# Reading a nanobody interface on a BrnT family toxin

The target is a BrnT family toxin from Rhodobacterales, and the binder is a nanobody.

Target sequence: MRFSWDEAKREAVLAKHGIDFVDILPMFAGRLLVIPSHRDEPRWLAIGMVDGLEYAVVFTRRGDELRLISARRAKRNERRHYHAHEP

Starting nanobody sequence: EVQLVESGGGLVQPGGSLRLSCTTSTSLSSIQLMGWYRQAPGKQRELVASISNEGSTNYADSMKGRFTISRDNARNTVFLEMNNLTTEDTAVYYCNAFLVNRALRLLDYWGQGTQVTVSS

Modelled complex:
């Protein structure tokens, strides 16, 4: 699985949320809850785990790469959904 | 495991048309993104067109206006209509399915490819 992102967005997310896109990539090798996140283009919200913590990542598909758009810690409801059922 | 079977490739003259089909072993509504890619000799594989399970489409800039992707959920089939073909469209065309499998892993599945050859 190959990944890409806008470097300026990576820096902005790190400054705002304390999350570096590079550090959350292992999330995509594990179990994911994946929800459509945009009606006009194929974007999804992925909920998954890295090192015991839940993250929420907006991504799209660019060619054969996953392009990360934003990242944050998962919200309480998102964590509950992730752990309660598998879609 | 999702299986993808492409068909519809072949030899065609410049200016001609072809319709490629990709039939999946699972419901199209469960696949986040279906796509057509192509690879010409000595080149990297490139996106041609994609369509989401919600119907959103995306086209590589060089294919806009000539190629159309569509889907038929009842037949679990995605199509690529290719018009006004040139020798530069000669490539192996691959179907791709991008989805969350039953183990909740985000994965790609690829067909074996179908050859399209545009020649006089």
């Amino acid at each position: 699985m190959r990944f890409s992102w806008d470097e300026a967005k990576r820096e902005a997310v790190l400054a705002k949320h304390g999350i570096d896109f590079v550090d959350i990539l292992p999330m995509f090798a594990g179990r994911l809850l994946v929800i459509p996140s945009h009606r006009d283009e194929p974007r999804w919200l992925a909920i998954g785990m890295v090192d015991g913590l839940e993250y929420a990542v907006v991504f799209t598909r660019r060619g054969d790469e996953l392009r990360l758009i934003s990242a944050r810690r998962a919200k309480r409801n998102e964590r509950r959904h992730y752990h309660a059922h598998e879609p | 495991e999702v299986q993808l079977v492409e068909s519809g490739g072949g030899l065609v003259q410049p200016g001609g048309s072809l319709r490629l089909s990709c039939t999946t072993s699972t419901s199209l509504s469960s696949i986040q993104l279906m796509g057509w890619y192509r690879q010409a000799p000595g080149k990297q594989r490139e996106l041609v067109a994609s369509i989401s399970n919600e119907g959103s489409t995306n086209y590589a800039d060089s294919m806009k206006g000539r190629f159309t992707i569509s889907r038929d959920n009842a037949r679990n089939t995605v199509f690529l209509e290719m018009n006004n073909l040139t020798t530069e469209d000669t490539a192996v065309y691959y179907c791709n399915a991008f989805l969350v499998n039953r183990a909740l892993r985000l994965l790609d599945y690829w067909g074996q490819g179908t050859q399209v050859t545009v020649s006089s």

Every structure and every binding outcome here is computed by a structure prediction model; nothing has been measured in an assay. Residues are numbered sequentially along each chain.

## CDR3 at the target's R61

We begin with D108N, in CDR3. For the binder in complex with the target, the D108N variant is predicted to be a strongly affinity-reducing change. In the starting design, D108 forms a salt bridge with the target's R61. Asparagine is about the same size but carries no charge, so the likely reason is the loss of that ionic partner. The model no longer settles on a placement for the binder, and the starting design remains the incumbent.

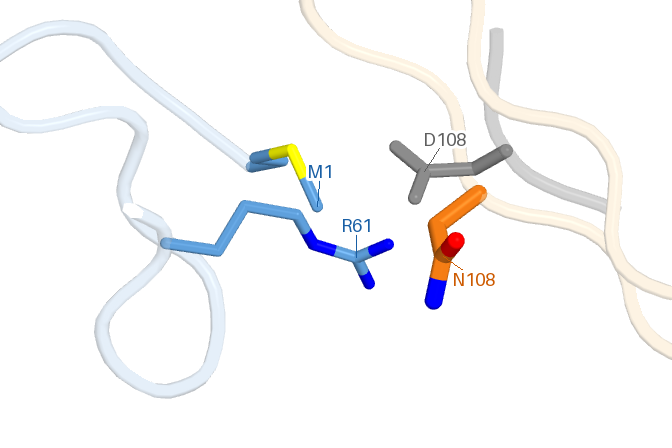
Close-up of D108N, with the old side chain in gray, the new one in orange and the target's M1 and R61 in blue. Each close-up shows one of several predicted models, with close polar atoms joined by dashes; a bond that most other predictions lack is treated as absent in the text.

## CDR1 and CDR3 across the strands

Next come Q32L in CDR1 and V100L in CDR3, together. On this prediction, Q32L/V100L would make binding much weaker. Before the change, Q32 packs against the target's W44 and V100 against its V34. Both replacements are greasy and face greasy neighbors, so simple polarity doesn't account for the result. With no dependable pose to inspect, the cause stays open, and the incumbent stands.

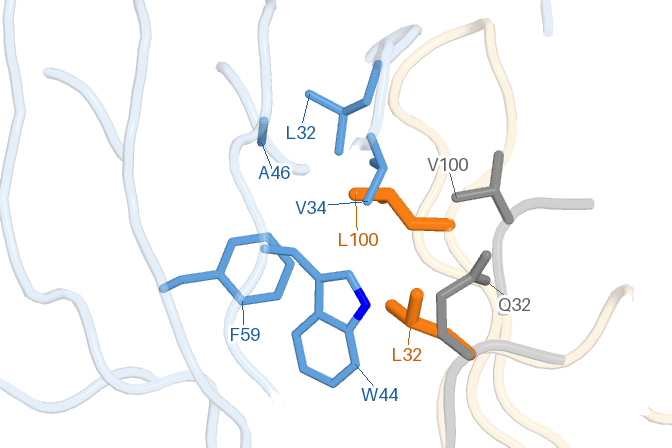
Close-up of Q32L and V100L, laid onto the earlier design's pose, near the target's V34, W44 and L32.

The next variant joins S56G in CDR2 to L99R and V100L in CDR3. Predicted binding affinity following S56G/L99R/V100L turns out lower. The S56 side chain had been hydrogen-bonded to the backbone of the target's R39; G56 has no side chain to do that and only grazes P36 and W44. L100 moves from V34 to F28, while position 99 has no steady contact either way. The whole pose shifts, so no single replacement can be blamed. The incumbent is unchanged.

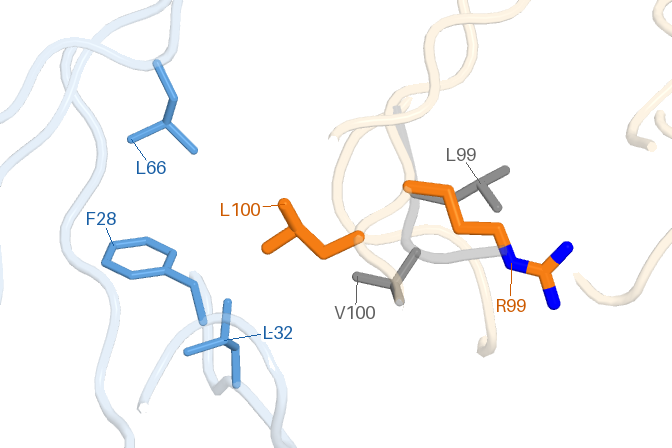
Close-up of L99R and V100L, with the old binder laid onto the new pose, near the target's F28, L32 and L66.

Now two CDR3 neighbors change at once: L104F and L106I. Evaluated in the model, the L104F/L106I binder binds far more weakly than the incumbent. L104 had packed on the target's R31 and shared a backbone-to-backbone hydrogen bond with L32; L106 had packed on L32, F59 and L66. Both replacements stay hydrophobic, so a change of shape may matter more than polarity. The predicted pose is too uncertain to say which one does the damage, and neither is kept.

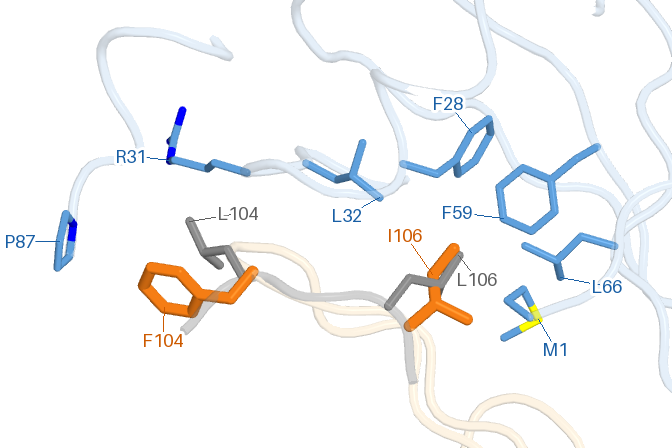
Close-up of L104F and L106I, near the target's R31, L32, F59 and L66.

Back in CDR1, the single replacement is L33D. The predicted outcome of L33D is no real change in binding to the target. L33 had packed on the target's P42, W44 and R61. D33 keeps W44 and gains a salt bridge with R61, but P42 is given up, and F98 loses its own contact with W44. A plausible reading is that the new charge pairing pays for the lost greasy contact. The incumbent still holds L33.

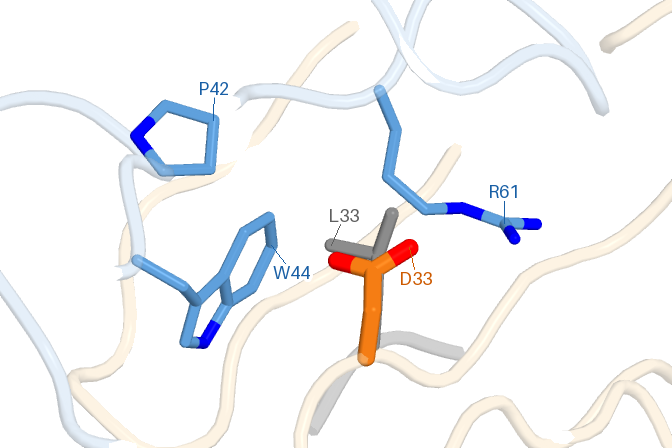
Close-up of L33D, near the target's P42, W44 and R61.

The next variant combines L33K in CDR1 with F98N and L104V in CDR3. Introduce L33K/F98N/L104V and what you get, in the model, is a steep decline in binding. L33 and F98 both touch W44 and R61, and F98 also covers F59 and L66. A lysine near R61 sets like charges close together, and asparagine is a polar guest among greasy residues; either could contribute. The model finds no reliable pose, so the three can't be separated. None is carried forward.

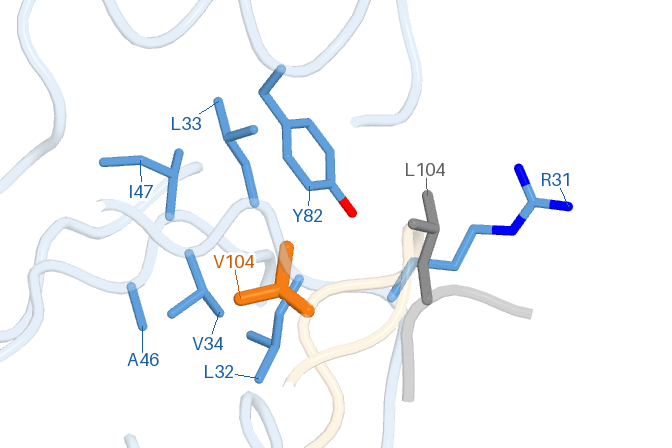
Close-up of L104V, laid onto the earlier design's pose, near the target's R31, L32 and V34.

## CDR1 around W44

This variant has Q32L and L33D in CDR1, with S56G in CDR2. For the binder in complex with the target, the Q32L/L33D/S56G variant is predicted to be an affinity-enhancing change. L32 now packs on V34 as well as W44, which suits a greasy side chain. D33 rests on W44, this time without a steady salt bridge to R61, and G56 gives up the hydrogen bond to R39. L33D alone was level, so the gain probably involves another replacement or the combination. All three carry forward in the new incumbent.

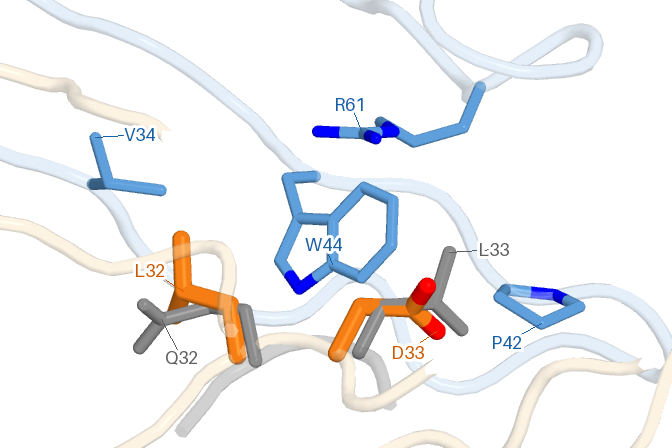
Close-up of Q32L and L33D, near the target's V34, W44, P42 and R61.

From there, L32W in CDR1 is combined with A103Q and R105M in CDR3. On this prediction, L32W/A103Q/R105M would make binding much weaker. L32 had packed on V34 and W44, A103 had only brushed R31, and R105 had packed on G30. Tryptophan is much bulkier than leucine, and methionine lacks arginine's charge, but the model offers no trustworthy pose to show which matters. The incumbent keeps L32, A103 and R105.

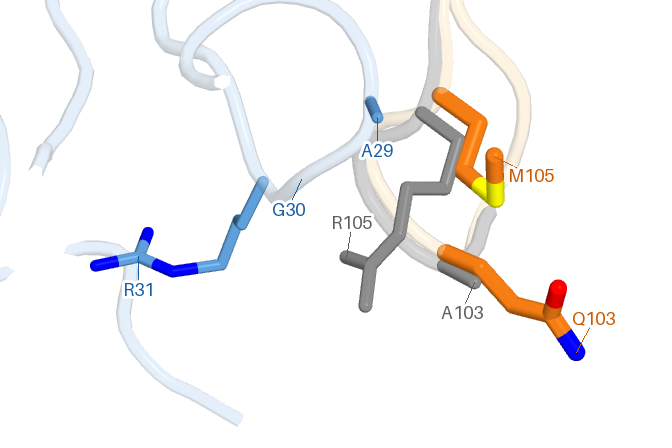
Close-up of A103Q and R105M, near the target's A29, G30 and R31.

## The outer edge of CDR3

L104F returns, this time by itself. Predicted binding affinity following L104F turns out essentially unchanged. F104 stays on the target's R31, exchanges H85 for P87, and keeps the backbone-to-backbone hydrogen bond with L32. That bond doesn't depend on the side chain, which may be why the swap costs so little. E54, in CDR2, also picks up P36. The incumbent retains L104.

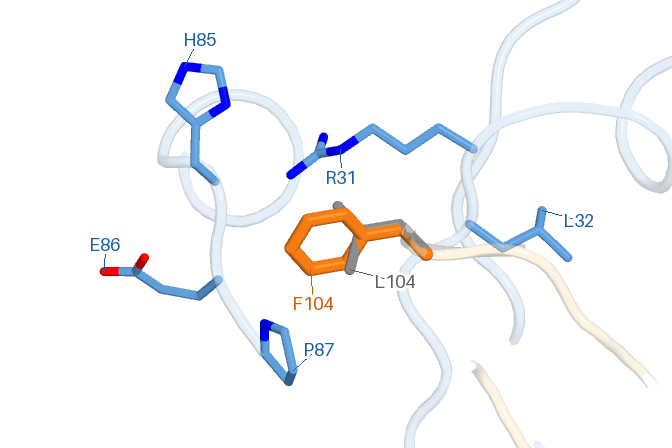
Close-up of L104F, near the target's R31, L32, H85 and P87.

Two adjacent CDR1 residues change next: L32T and D33G. Evaluated in the model, the L32T/D33G binder binds far more weakly than the incumbent. T32 holds W44, adding a hydrogen bond from its own backbone, but loses V34; G33 hardly meets W44. Elsewhere, Y37 drops its hydrogen bond to R61 and F98 lets go of L66, despite new CDR2 contacts. The smaller side chains probably fill this surface less well. Neither is kept.

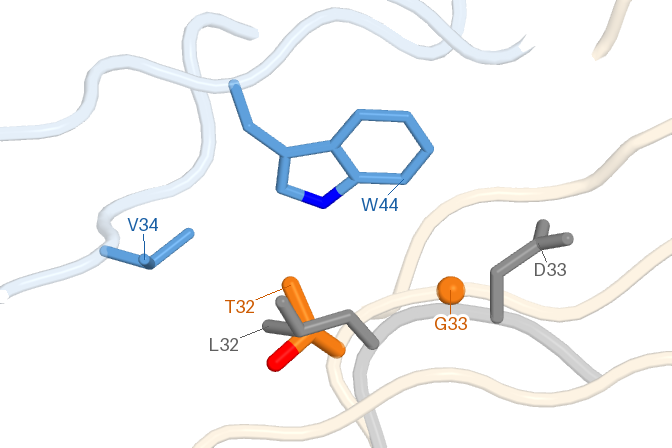
Close-up of L32T and D33G, near the target's V34 and W44.

In CDR3, the replacement is F98E. The predicted outcome of F98E is a large loss of binding to the target. F98 packs on the target's F59, R61 and L66. Glutamate could in principle suit R61, but it would put a negative charge beside greasy F59 and L66, a likely reason for the drop. The pose is no longer dependable, and F98 stays.

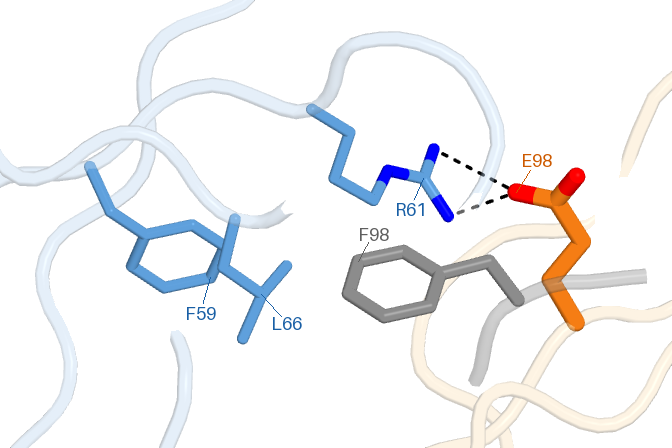
Close-up of F98E, near the target's F59, R61 and L66.

## CDR1 and CDR3 along V34

Here L32M in CDR1 is paired with V100L in CDR3. Introduce L32M/V100L and what you get, in the model, is an improvement in binding. M32 keeps both V34 and W44, while L100 holds V34 and adds L32. L104 also gains E86 and P87, although L106 loses F59. Longer greasy side chains plausibly cover this hydrophobic strip better, but the pair isn't split, so the credit is shared. Both join the incumbent.

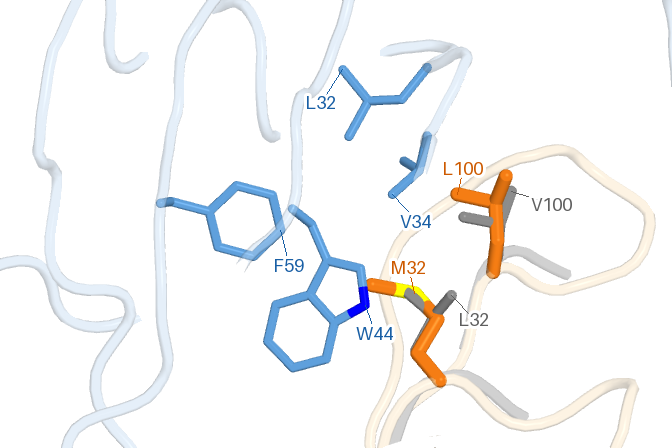
Close-up of L32M and V100L, near the target's V34, W44, L32 and F59.

E54R in CDR2 now meets A103G in CDR3. For the binder in complex with the target, the E54R/A103G variant is predicted to be a strongly affinity-reducing change. R54 still packs on P36, as E54 did. G103 gains a backbone-to-backbone hydrogen bond with L32, but L104 loses its own, and R105 comes away from G30. Glycine's flexibility may loosen the loop, though the contacts don't assign blame. The incumbent is untouched.

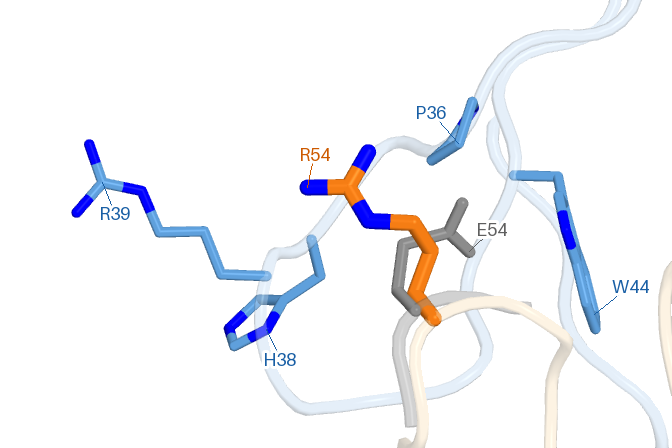
Close-up of E54R, near the target's P36, H38, R39 and W44.

The next variant spans two loops: G56T in CDR2, with R105M and D108Y in CDR3. On this prediction, G56T/R105M/D108Y would make binding weaker. T56 does hydrogen-bond to the backbone of R39 and packs on D40, E41 and P42. Against that, M105 loses the hydrogen bond R105 made to the backbone of A29, and Y108 trades the salt bridge with R61 for packing on M1 and D64. Losing two charged side chains may outweigh the CDR2 gains. All three are left behind.

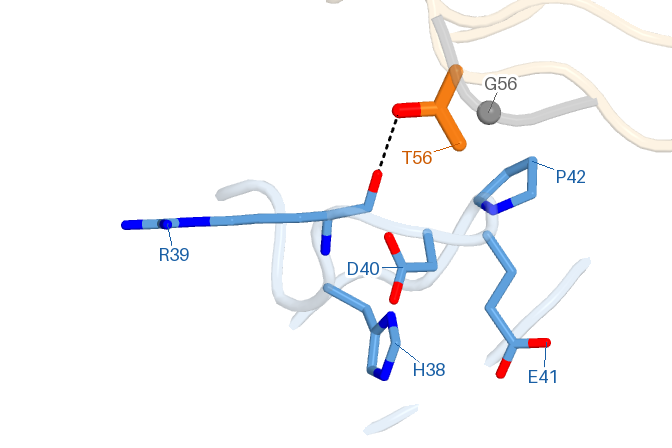
Close-up of G56T, near the target's R39, D40, E41 and P42.

## CDR3 beside L32 and F59

Position 104 comes up again, as L104G. Predicted binding affinity following L104G turns out higher. The leucine had packed on R31, E86 and P87; glycine, with no side chain, gives up all three but keeps the backbone-to-backbone hydrogen bond with L32. L106 regains F59. Perhaps a greasy side chain beside charged R31 and E86 was contributing little. G104 enters the incumbent.

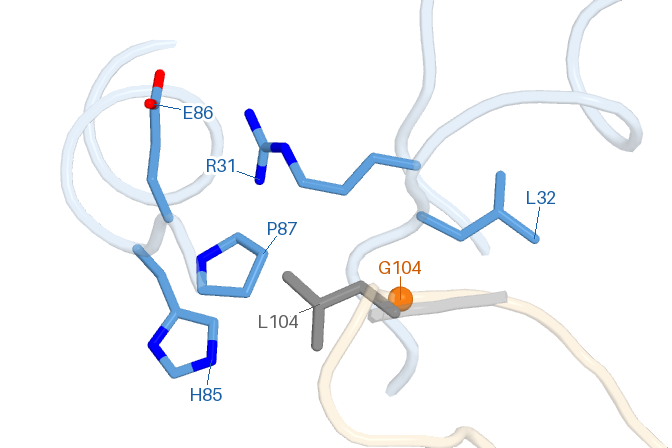
Close-up of L104G, near the target's R31, L32, E86 and P87.

Two positions along, the replacement is L106F. Evaluated in the model, the L106F binder binds more weakly than the incumbent. F106 touches more of the target than L106 did, keeping F28, L32 and F59 and adding M1, V34 and L66. But F98 loses its packing on F59, so the larger ring may be crowding its neighbor. L106 stays.

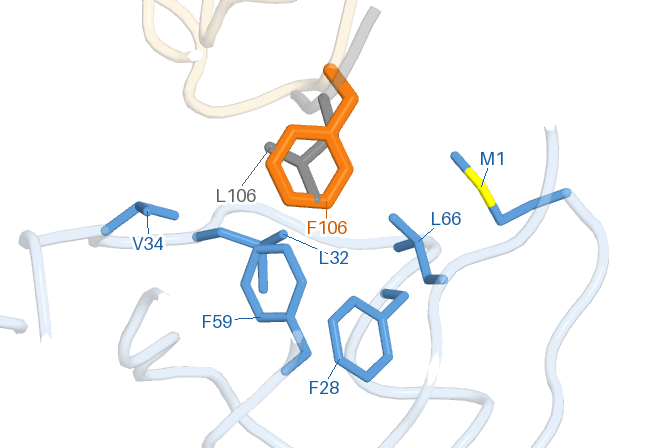
Close-up of L106F, near the target's F28, L32, F59 and L66.

CDR1 comes back into view with M32Q. The predicted outcome of M32Q is a large loss of binding to the target. Q32 still packs on W44 but drops V34, and L106 reaching V34 doesn't make up for it. A polar side chain is probably a poor match for this greasy patch. M32 stays.

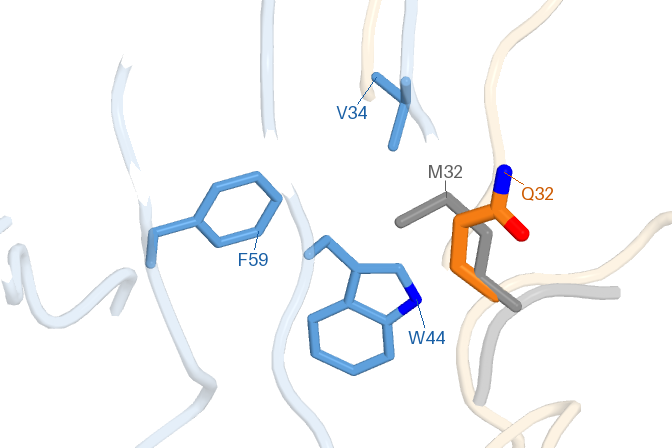
Close-up of M32Q, near the target's V34, W44 and F59.

## The assembled interface

The overall best is therefore the incumbent carrying Q32M, L33D, S56G, V100L and L104G, predicted to bind far more strongly than the starting design.

Final nanobody sequence: EVQLVESGGGLVQPGGSLRLSCTTSTSLSSIMDMGWYRQAPGKQRELVASISNEGGTNYADSMKGRFTISRDNARNTVFLEMNNLTTEDTAVYYCNAFLLNRAGRLLDYWGQGTQVTVSS

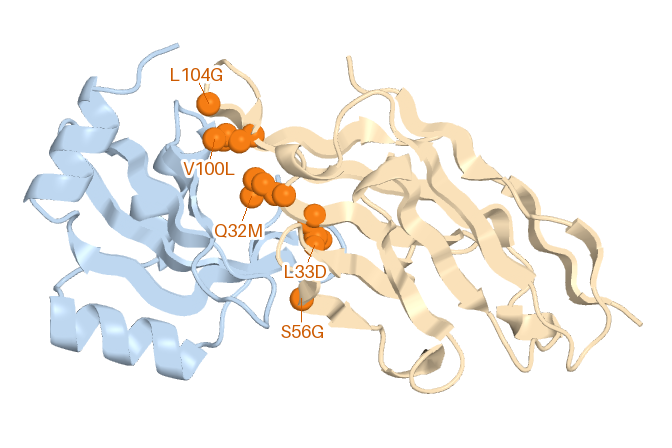
The whole final complex, with the target in pale blue, the binder in pale orange and the side chains that differ from the start as orange spheres.

## What this target wants from a binder

The predictions favor a greasy CDR1 side chain at position 32, lying over the target's V34 and W44. Methionine and leucine both appear in improved designs, and returning to glutamine alone is costly. At 33, aspartate is tolerated and sits in the best design; lysine and glycine appear only in weaker combinations.

In CDR3, the predictions favor an aromatic F98 against F59, R61 and L66, and a negative D108 paired with R61. Glutamate at 98 and uncharged asparagine at 108 each cost a great deal on their own. L106 fits among F28, L32 and F59, where phenylalanine is worse. Leucine at 100 works alongside M32, but it also appears in weaker variants, so its value seems to depend on context.

At 104, the backbone contact with L32 appears to matter more than the side chain: phenylalanine is level on its own, and glycine is better. R105 looks worth keeping for its reach to A29 and G30, though methionine was tried only in company. The same doubt covers changes at 54 and 103, while glycine at 56 is acceptable in the best design.

What to avoid, on these predictions, is a polar side chain at 32 or a charged one at 98, loss of the negative partner for R61, and extra bulk at 106. More contacts don't guarantee stronger predicted binding.